# Shaping a nanobody against a DUF4258 protein

Our target was a DUF4258 domain-containing protein from the Bacteroidota/Chlorobiota group. The site spanned strands rich in acidic residues, a neighboring helix and several loops.

The target sequence: MPPPGGRHLGRRRNRGASERPDGIPMQSRLKLRRHAQERRFKRDIRRDEIREVLENGEVIEERPEATPFPKYTMLGWTRYGSRPLHVVAADDEQKDVTYVLTVYEPDPDLWTDDFREKRD

The starting binder, a 117-residue nanobody: QVQLVESGGGLVQPGGSLRLSCAASRSTNRILRMGWYRQAPGKERESVASHWPLGSTNYADSVKGRFTISRDNAKNTVYLQMNSLKPEDTAVYYCTTRLLFDARLSWGQGTQVTVSS

Modelled complex:
Amino acid sequence: MPPPGGRHLGRRRNRGASERPDGIPMQSRLKLRRHAQERRFKRDIRRDEIREVLENGEVIEERPEATPFPKYTMLGWTRYGSRPLHVVAADDEQKDVTYVLTVYEPDPDLWTDDFREKRD
Amino acid sequence: QVQLVESGGGLVQPGGSLRLSCAASRSTNRILRMGWYRQAPGKERESVASHWPLGSTNYADSVKGRFTISRDNAKNTVYLQMNSLKPEDTAVYYCTTRLLFDARLSWGQGTQVTVSS
């Protein structure tokens, strides 16, 4: 995209910004809901950690019947594998937005050693 | 991008059955959900069924008890078994996938299902 008000050089217009030349899929826009913002601030969880979990983690819980959008929980490991995080997310497929509803570092007293299931 | 190829549509009488299939070109490890939408003439696209990574399924109320979604991981293929078909099930059926943290839903080209008395 050219700068605003700039005179375009003879190399007019590159490709549209919606496609990535390296073949990497377009990612959803990430929006944190109020509770997730409050939780991440309180627990020093960075937005890039949340993105890493959404990109590379695994689904550990599903609630496809949830409204207004289906919900799922992702487990991922940040800080070079030293920090487990759970990210509860919902996707608005029509707007290409991933909402983060909450995020937390799972309590090892409440979760199995691999953090995939709750303890009895 | 995931490429989706649907098959199995056709013409069937009311009360009949069809099985749609959809082959995906990518590993299921990155797929959040696979599913089916349909669009009847003059109507909006609607979700029909979805299949999620841990095996959960969801169905539109209009198809519950008649349609079953399933997946064959060895073939990267999902199926929609449609039983007790009604004329109101006539539509183009689209296979869809949502990859984890992807900007958009991926769509197949669609397959026509016609239920005609």

Every gain, loss and tie reported here was a computational estimate, as was every structure; nothing was measured. Residues were numbered sequentially along each chain, without an antibody numbering scheme. A script chose the changes, always applying them to the best design so far, which we'll call the baseline.

## L32R and R98S

We began with L32R in CDR1 and R98S in CDR3, and the predicted effect was inconsequential. Binder S98 gave up arginine's salt bridge to target D91, while R32 formed one and still lay against target Y72. One arginine may simply have covered for the other.

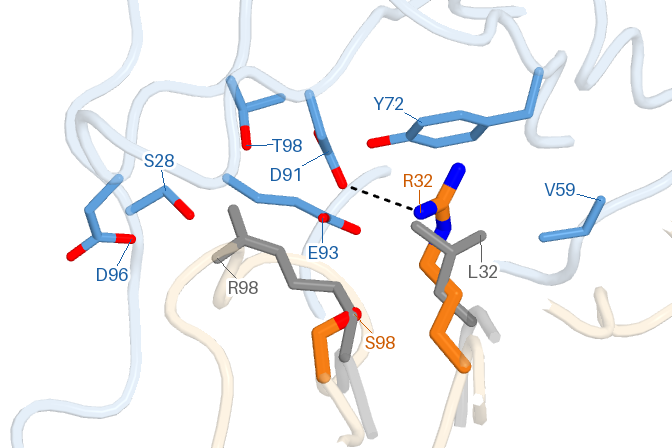
L32R and R98S near target Y72, D91 and E93, with old side chains gray, new ones orange and target residues blue. In every panel, a dashed line is a polar contact in that particular model; only those that persist from model to model count as bonds in the text.

## R33Y and A103P

Computed against the baseline, R33Y in CDR1 with A103P in CDR3 was flat for binding. Tyrosine lost the salt bridge to target E93. Proline, which has no backbone NH, lost the hydrogen bond to target M26 but rested against M26 and D96. The pose shifted, perhaps absorbing those losses.

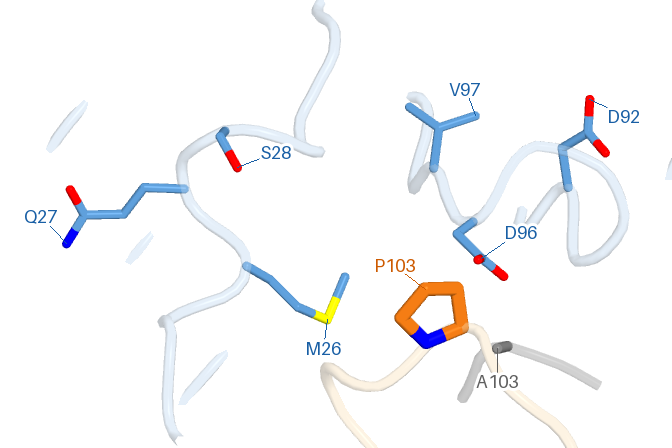
A103P beside target M26 and D96.

## S56R

With S56R in CDR2, predicted association was on par with the baseline. Arginine kept the backbone hydrogen bond to target E62 and the packing against E62 and P64. It traded serine's side-chain bond to E62 for a salt bridge to target E65, apparently an even exchange.

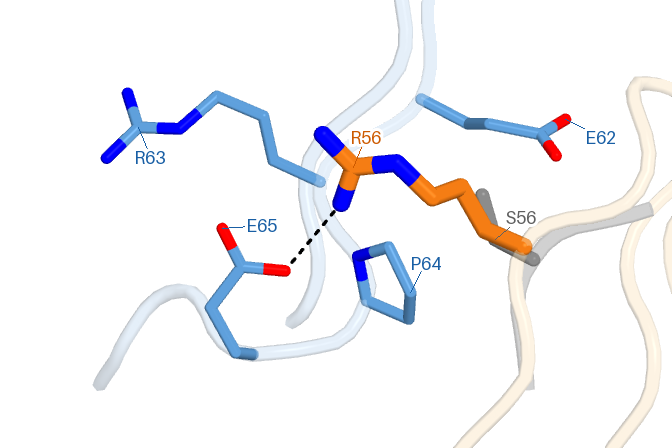
S56R beside target E62, P64 and E65.

## W52N

When W52N was applied in CDR2, predicted binding fell sharply. Tryptophan had spread across target E62, P64, P70 and Y72, and rings like those suit a broad aromatic partner. Small, polar asparagine probably could not cover that surface, though the variant gave no reliable pose to inspect.

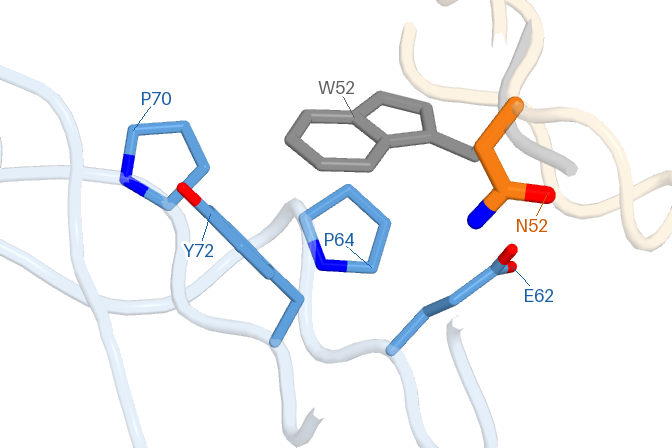
W52N laid onto the earlier design's pose, with target E62, P64, P70 and Y72.

## S56W

S56W against the baseline, in predicted binding: advantage to the baseline. Tryptophan touched only target P64, losing the hydrogen bonds and packing at E62. Since the long arginine had been tolerated here, the trouble was probably a rigid ring that disrupted the hold on E62.

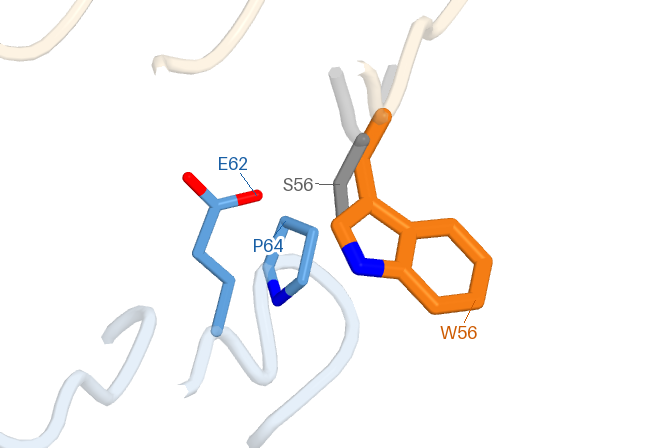
S56W beside target E62 and P64.

## L54Y

For L54Y in CDR2, the computed verdict was strongly detrimental. The binder's leucine had lain along the target strand from V59 to E62, with its backbone hydrogen-bonded to E62. Tyrosine may have been too bulky for that fit, but no dependable pose emerged to confirm it.

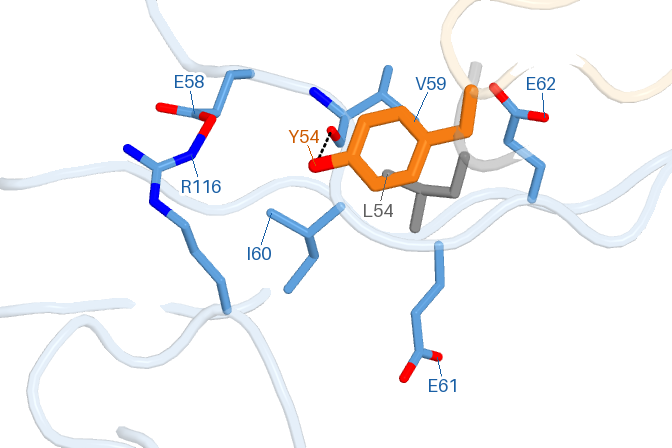
L54Y beside target V59, I60, E61 and E62.

## G55H

G55H, next door in CDR2, left computed binding flat. Glycine had only grazed target E62, and histidine made a backbone hydrogen bond to it. The new ring found no partner, which may explain why it added nothing.

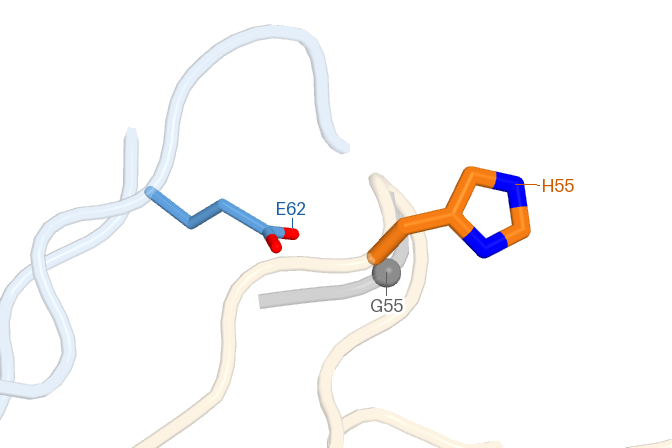
G55H beside target E62.

## L100R

The binder carrying L100R in CDR3 was predicted to associate about as well as the baseline. Leucine's greasy contact with target M74 gave way to a hydrogen bond with the backbone of target G57. The polar contact seemed to make up for the nonpolar one.

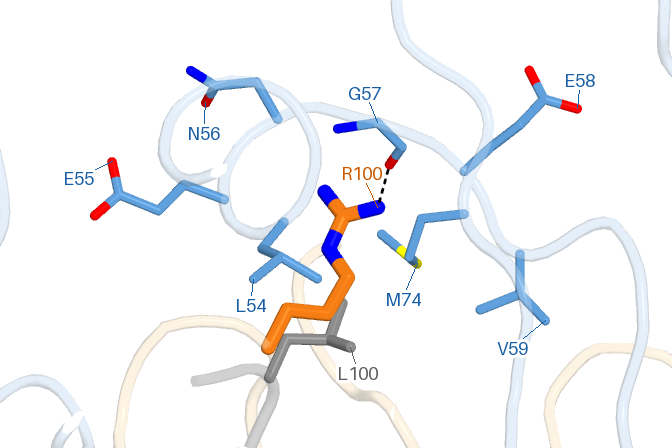
L100R near target G57 and M74.

## N58Y

With N58Y applied in CDR2, predicted binding went up. Asparagine had scarcely reached target P64, whereas tyrosine packed against it, a common pairing of aromatic ring and proline. That plausibly drove the gain, even as the pose shifted and binder F101 left target Q27, S28 and T98. N58Y entered the baseline.

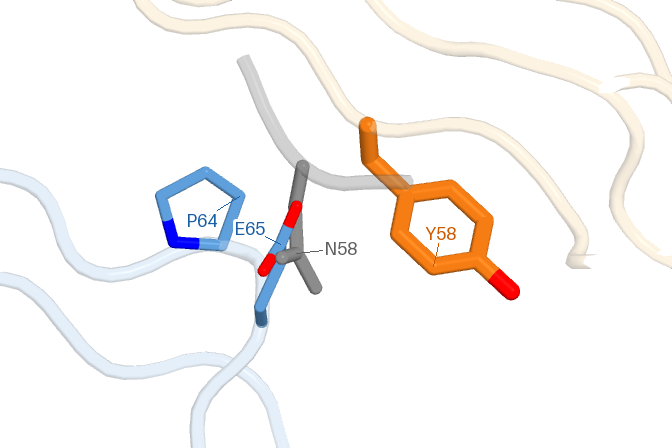
N58Y beside target P64 and E65.

## L32R and P53F

L32R in CDR1 plus P53F in CDR2, against the new baseline: a large predicted advantage to the baseline. Binder R32 again bridged to target D91, and F53 exchanged proline's packing on target V59 for a backbone hydrogen bond to E62. The pose moved, and binder R30 lost its hold on target E55, N56 and G57. Phenylalanine's bulk was a suspect, but neither change was tested alone.

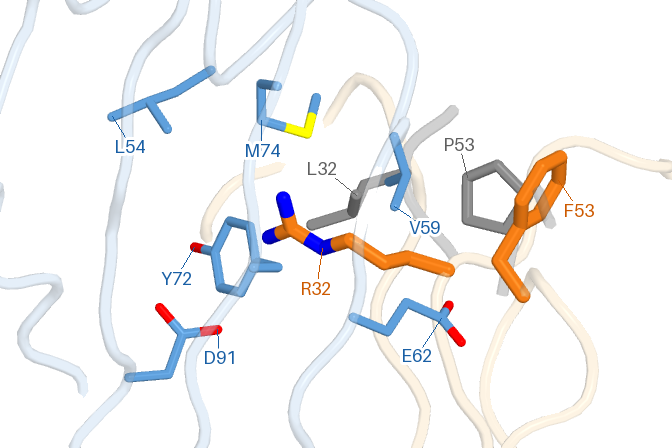
L32R and P53F near target V59, E62, Y72 and D91.

## L54K

The computed verdict on L54K was detrimental. Lysine kept leucine's backbone bond to target E62 and most of its packing, but lost target E61 as the pose shifted, and formed no salt bridge despite the nearby acids. Together with L54Y, this suggested a spot suited to a compact, nonpolar side chain.

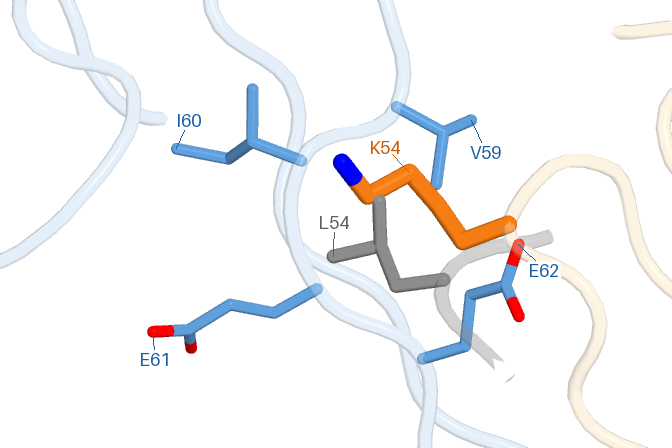
L54K beside target V59, I60, E61 and E62.

## P53S

Computed against the baseline, P53S was positive for binding. Proline had leaned on target V59; serine hydrogen-bonded to target E62 through both backbone and side chain. Phenylalanine had also made the backbone bond, so serine's small size and hydroxyl likely mattered. P53S was carried forward alongside N58Y.

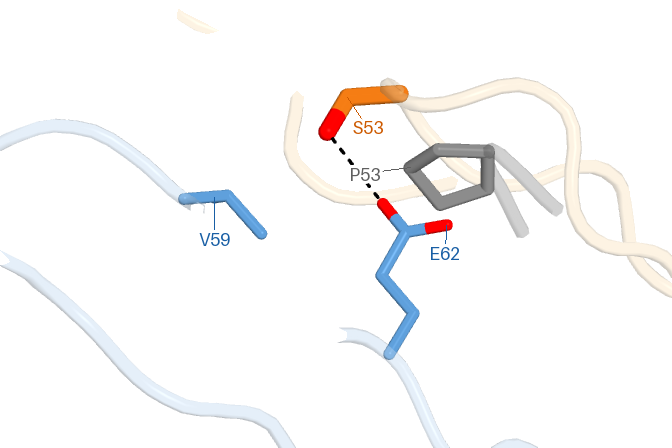
P53S beside target V59 and E62.

## F101W

For the binder carrying F101W in CDR3, predicted association matched the baseline. By now phenylalanine rested only against target E55, and tryptophan did the same. The larger ring apparently found nothing more to cover.

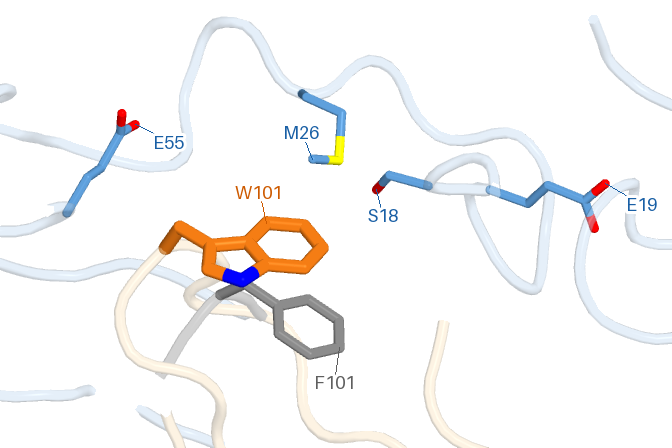
F101W near target M26 and E55.

## R30K

When R30K was applied in CDR1, predicted binding stayed flat. Arginine had hydrogen-bonded to the backbone of target E55, N56 and G57, at the end of the helix. Lysine held no lasting contact and the pose shifted, so those bonds seemed less valuable than they looked.

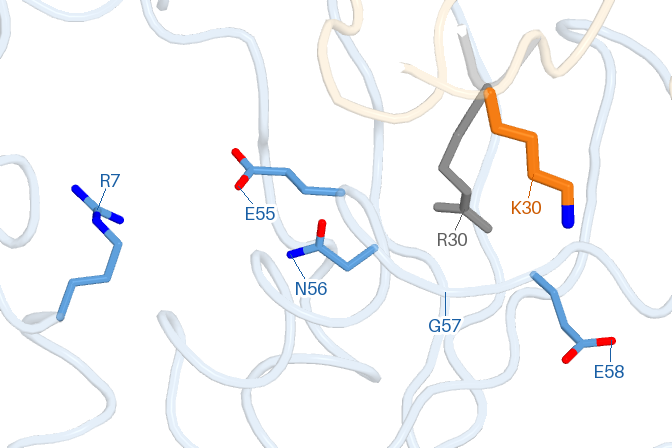
R30K near target E55, N56 and G57.

## R30I and L100V

R30I with L100V, in predicted binding: advantage to the baseline. Isoleucine lost arginine's bonds at the helix end, while the shorter valine left target M74 and merely brushed target L54 through G57. The pose shifted. Each position had tolerated another change, and the cost could not be assigned to either.

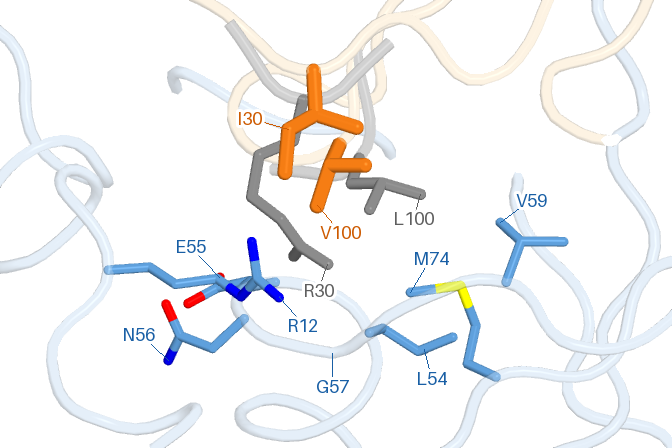
R30I and L100V near target E55, N56, G57 and M74.

## R30S

The computed effect of R30S was inconsequential. Serine, like lysine, kept none of arginine's contacts with target E55, N56 and G57, and the pose shifted again. Evidently the modelled interface could manage without those bonds, and without a positive charge here.

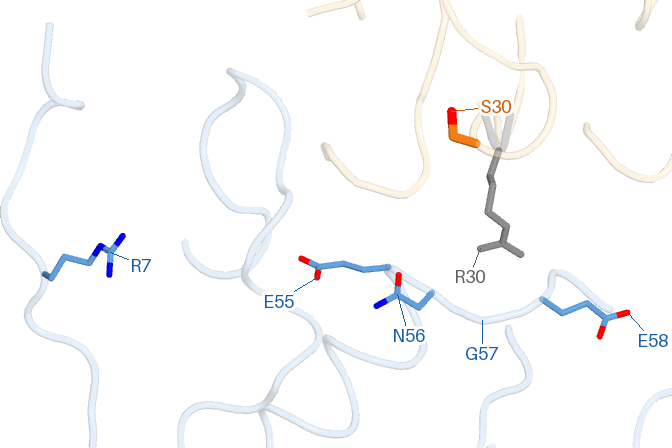
R30S near target E55, N56 and G57.

## Y58K and R104I

Computed against the baseline, Y58K in CDR2 with R104I in CDR3 was negative for binding. Lysine still lay against target P64 and E65, adding a hydrogen bond to the P64 backbone. Isoleucine kept contact with target D96 but left target R29, removing both packing and a like-charge pairing. Losing the ring at binder position 58 would fit the N58Y result, but the contacts did not settle the cause.

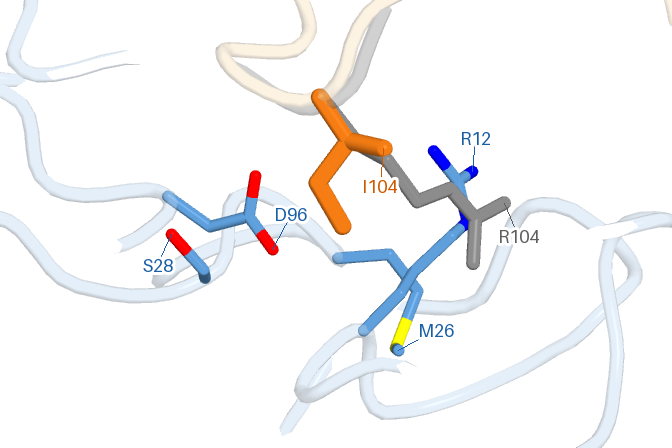
R104I near target D96, with the old binder laid onto the new pose.

## L32A and R98T

With L32A and R98T, predicted association was level with the baseline. Alanine lost leucine's packing on target V59 and Y72. Threonine replaced arginine's links to target Y72, D91 and T98 with a hydrogen bond to E93. As the pose shifted, binder L100 reached target V59 and F101 reached Q27, perhaps compensating.

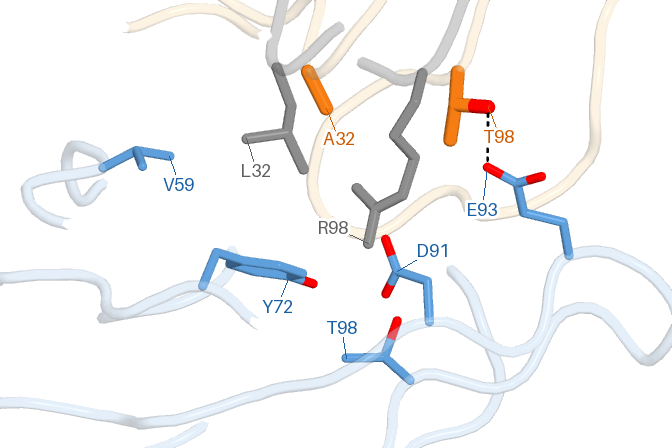
L32A and R98T near target V59, Y72, D91 and E93.

## A103L and L105T

When A103L and L105T were applied in CDR3, predicted binding rose. Alanine had hardly met the target; leucine settled against target L30, L54 and E55, with a backbone hydrogen bond to S28. Threonine kept the old packing on target E93, hydrogen-bonded to it, and added a backbone bond to D96. The pose shifted, and binder F101 left target E55. Covering a nonpolar patch and giving an acid a hydroxyl partner could both have helped, so the credit went to the pair, and both were kept.

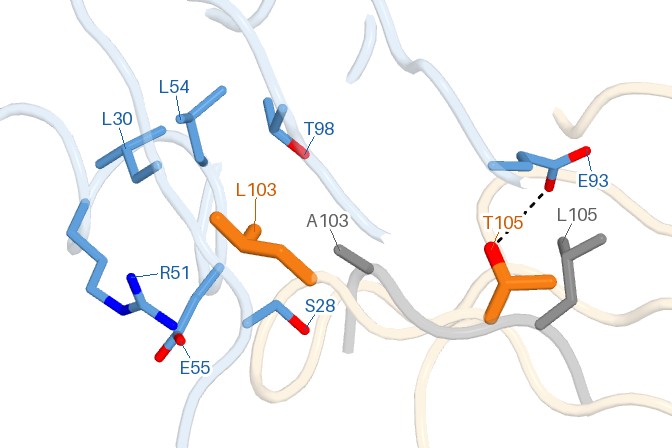
A103L and L105T near target S28, L30, L54, E55 and E93.

## The resulting design

The best design combined P53S, N58Y, A103L and L105T. It was predicted to bind far better than the starting nanobody, with a confidently modelled interface.

Its sequence: QVQLVESGGGLVQPGGSLRLSCAASRSTNRILRMGWYRQAPGKERESVASHWSLGSTYYADSVKGRFTISRDNAKNTVYLQMNSLKPEDTAVYYCTTRLLFDLRTSWGQGTQVTVSS

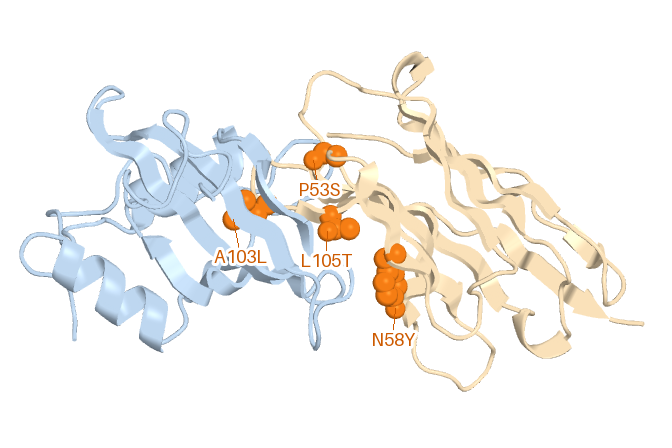
The whole final complex, with the target pale blue, the binder pale orange and side chains differing from the start as orange spheres.

## What this target wanted

Above all, the predictions favored a close fit between CDR2 and the target from V59 to Y72. That meant a broad aromatic at binder position 52, a compact leucine at 54, and a tyrosine at 58 against target P64. Serines at binder 53 and 56 supplied hydrogen bonds to target E62, though arginine served equally at 56.

In CDR3, the predictions favored leucine at 103, against target L30 and L54, together with threonine at 105, beside target E93. Binder R33 and R98 paired with the acidic patch at target D91 and E93, yet each could be replaced in a paired change without predicted loss. Binder positions 30, 55, 100 and 101 also tolerated some single changes.

The predictions argued against a small polar residue at binder 52, tyrosine or lysine at 54, and tryptophan at 56. The pairs L32R with P53F, R30I with L100V, and Y58K with R104I were also disfavored. Acidic as the site was, no variant that introduced arginine or lysine improved predicted binding; the gains came with well-placed packing and hydroxyl groups.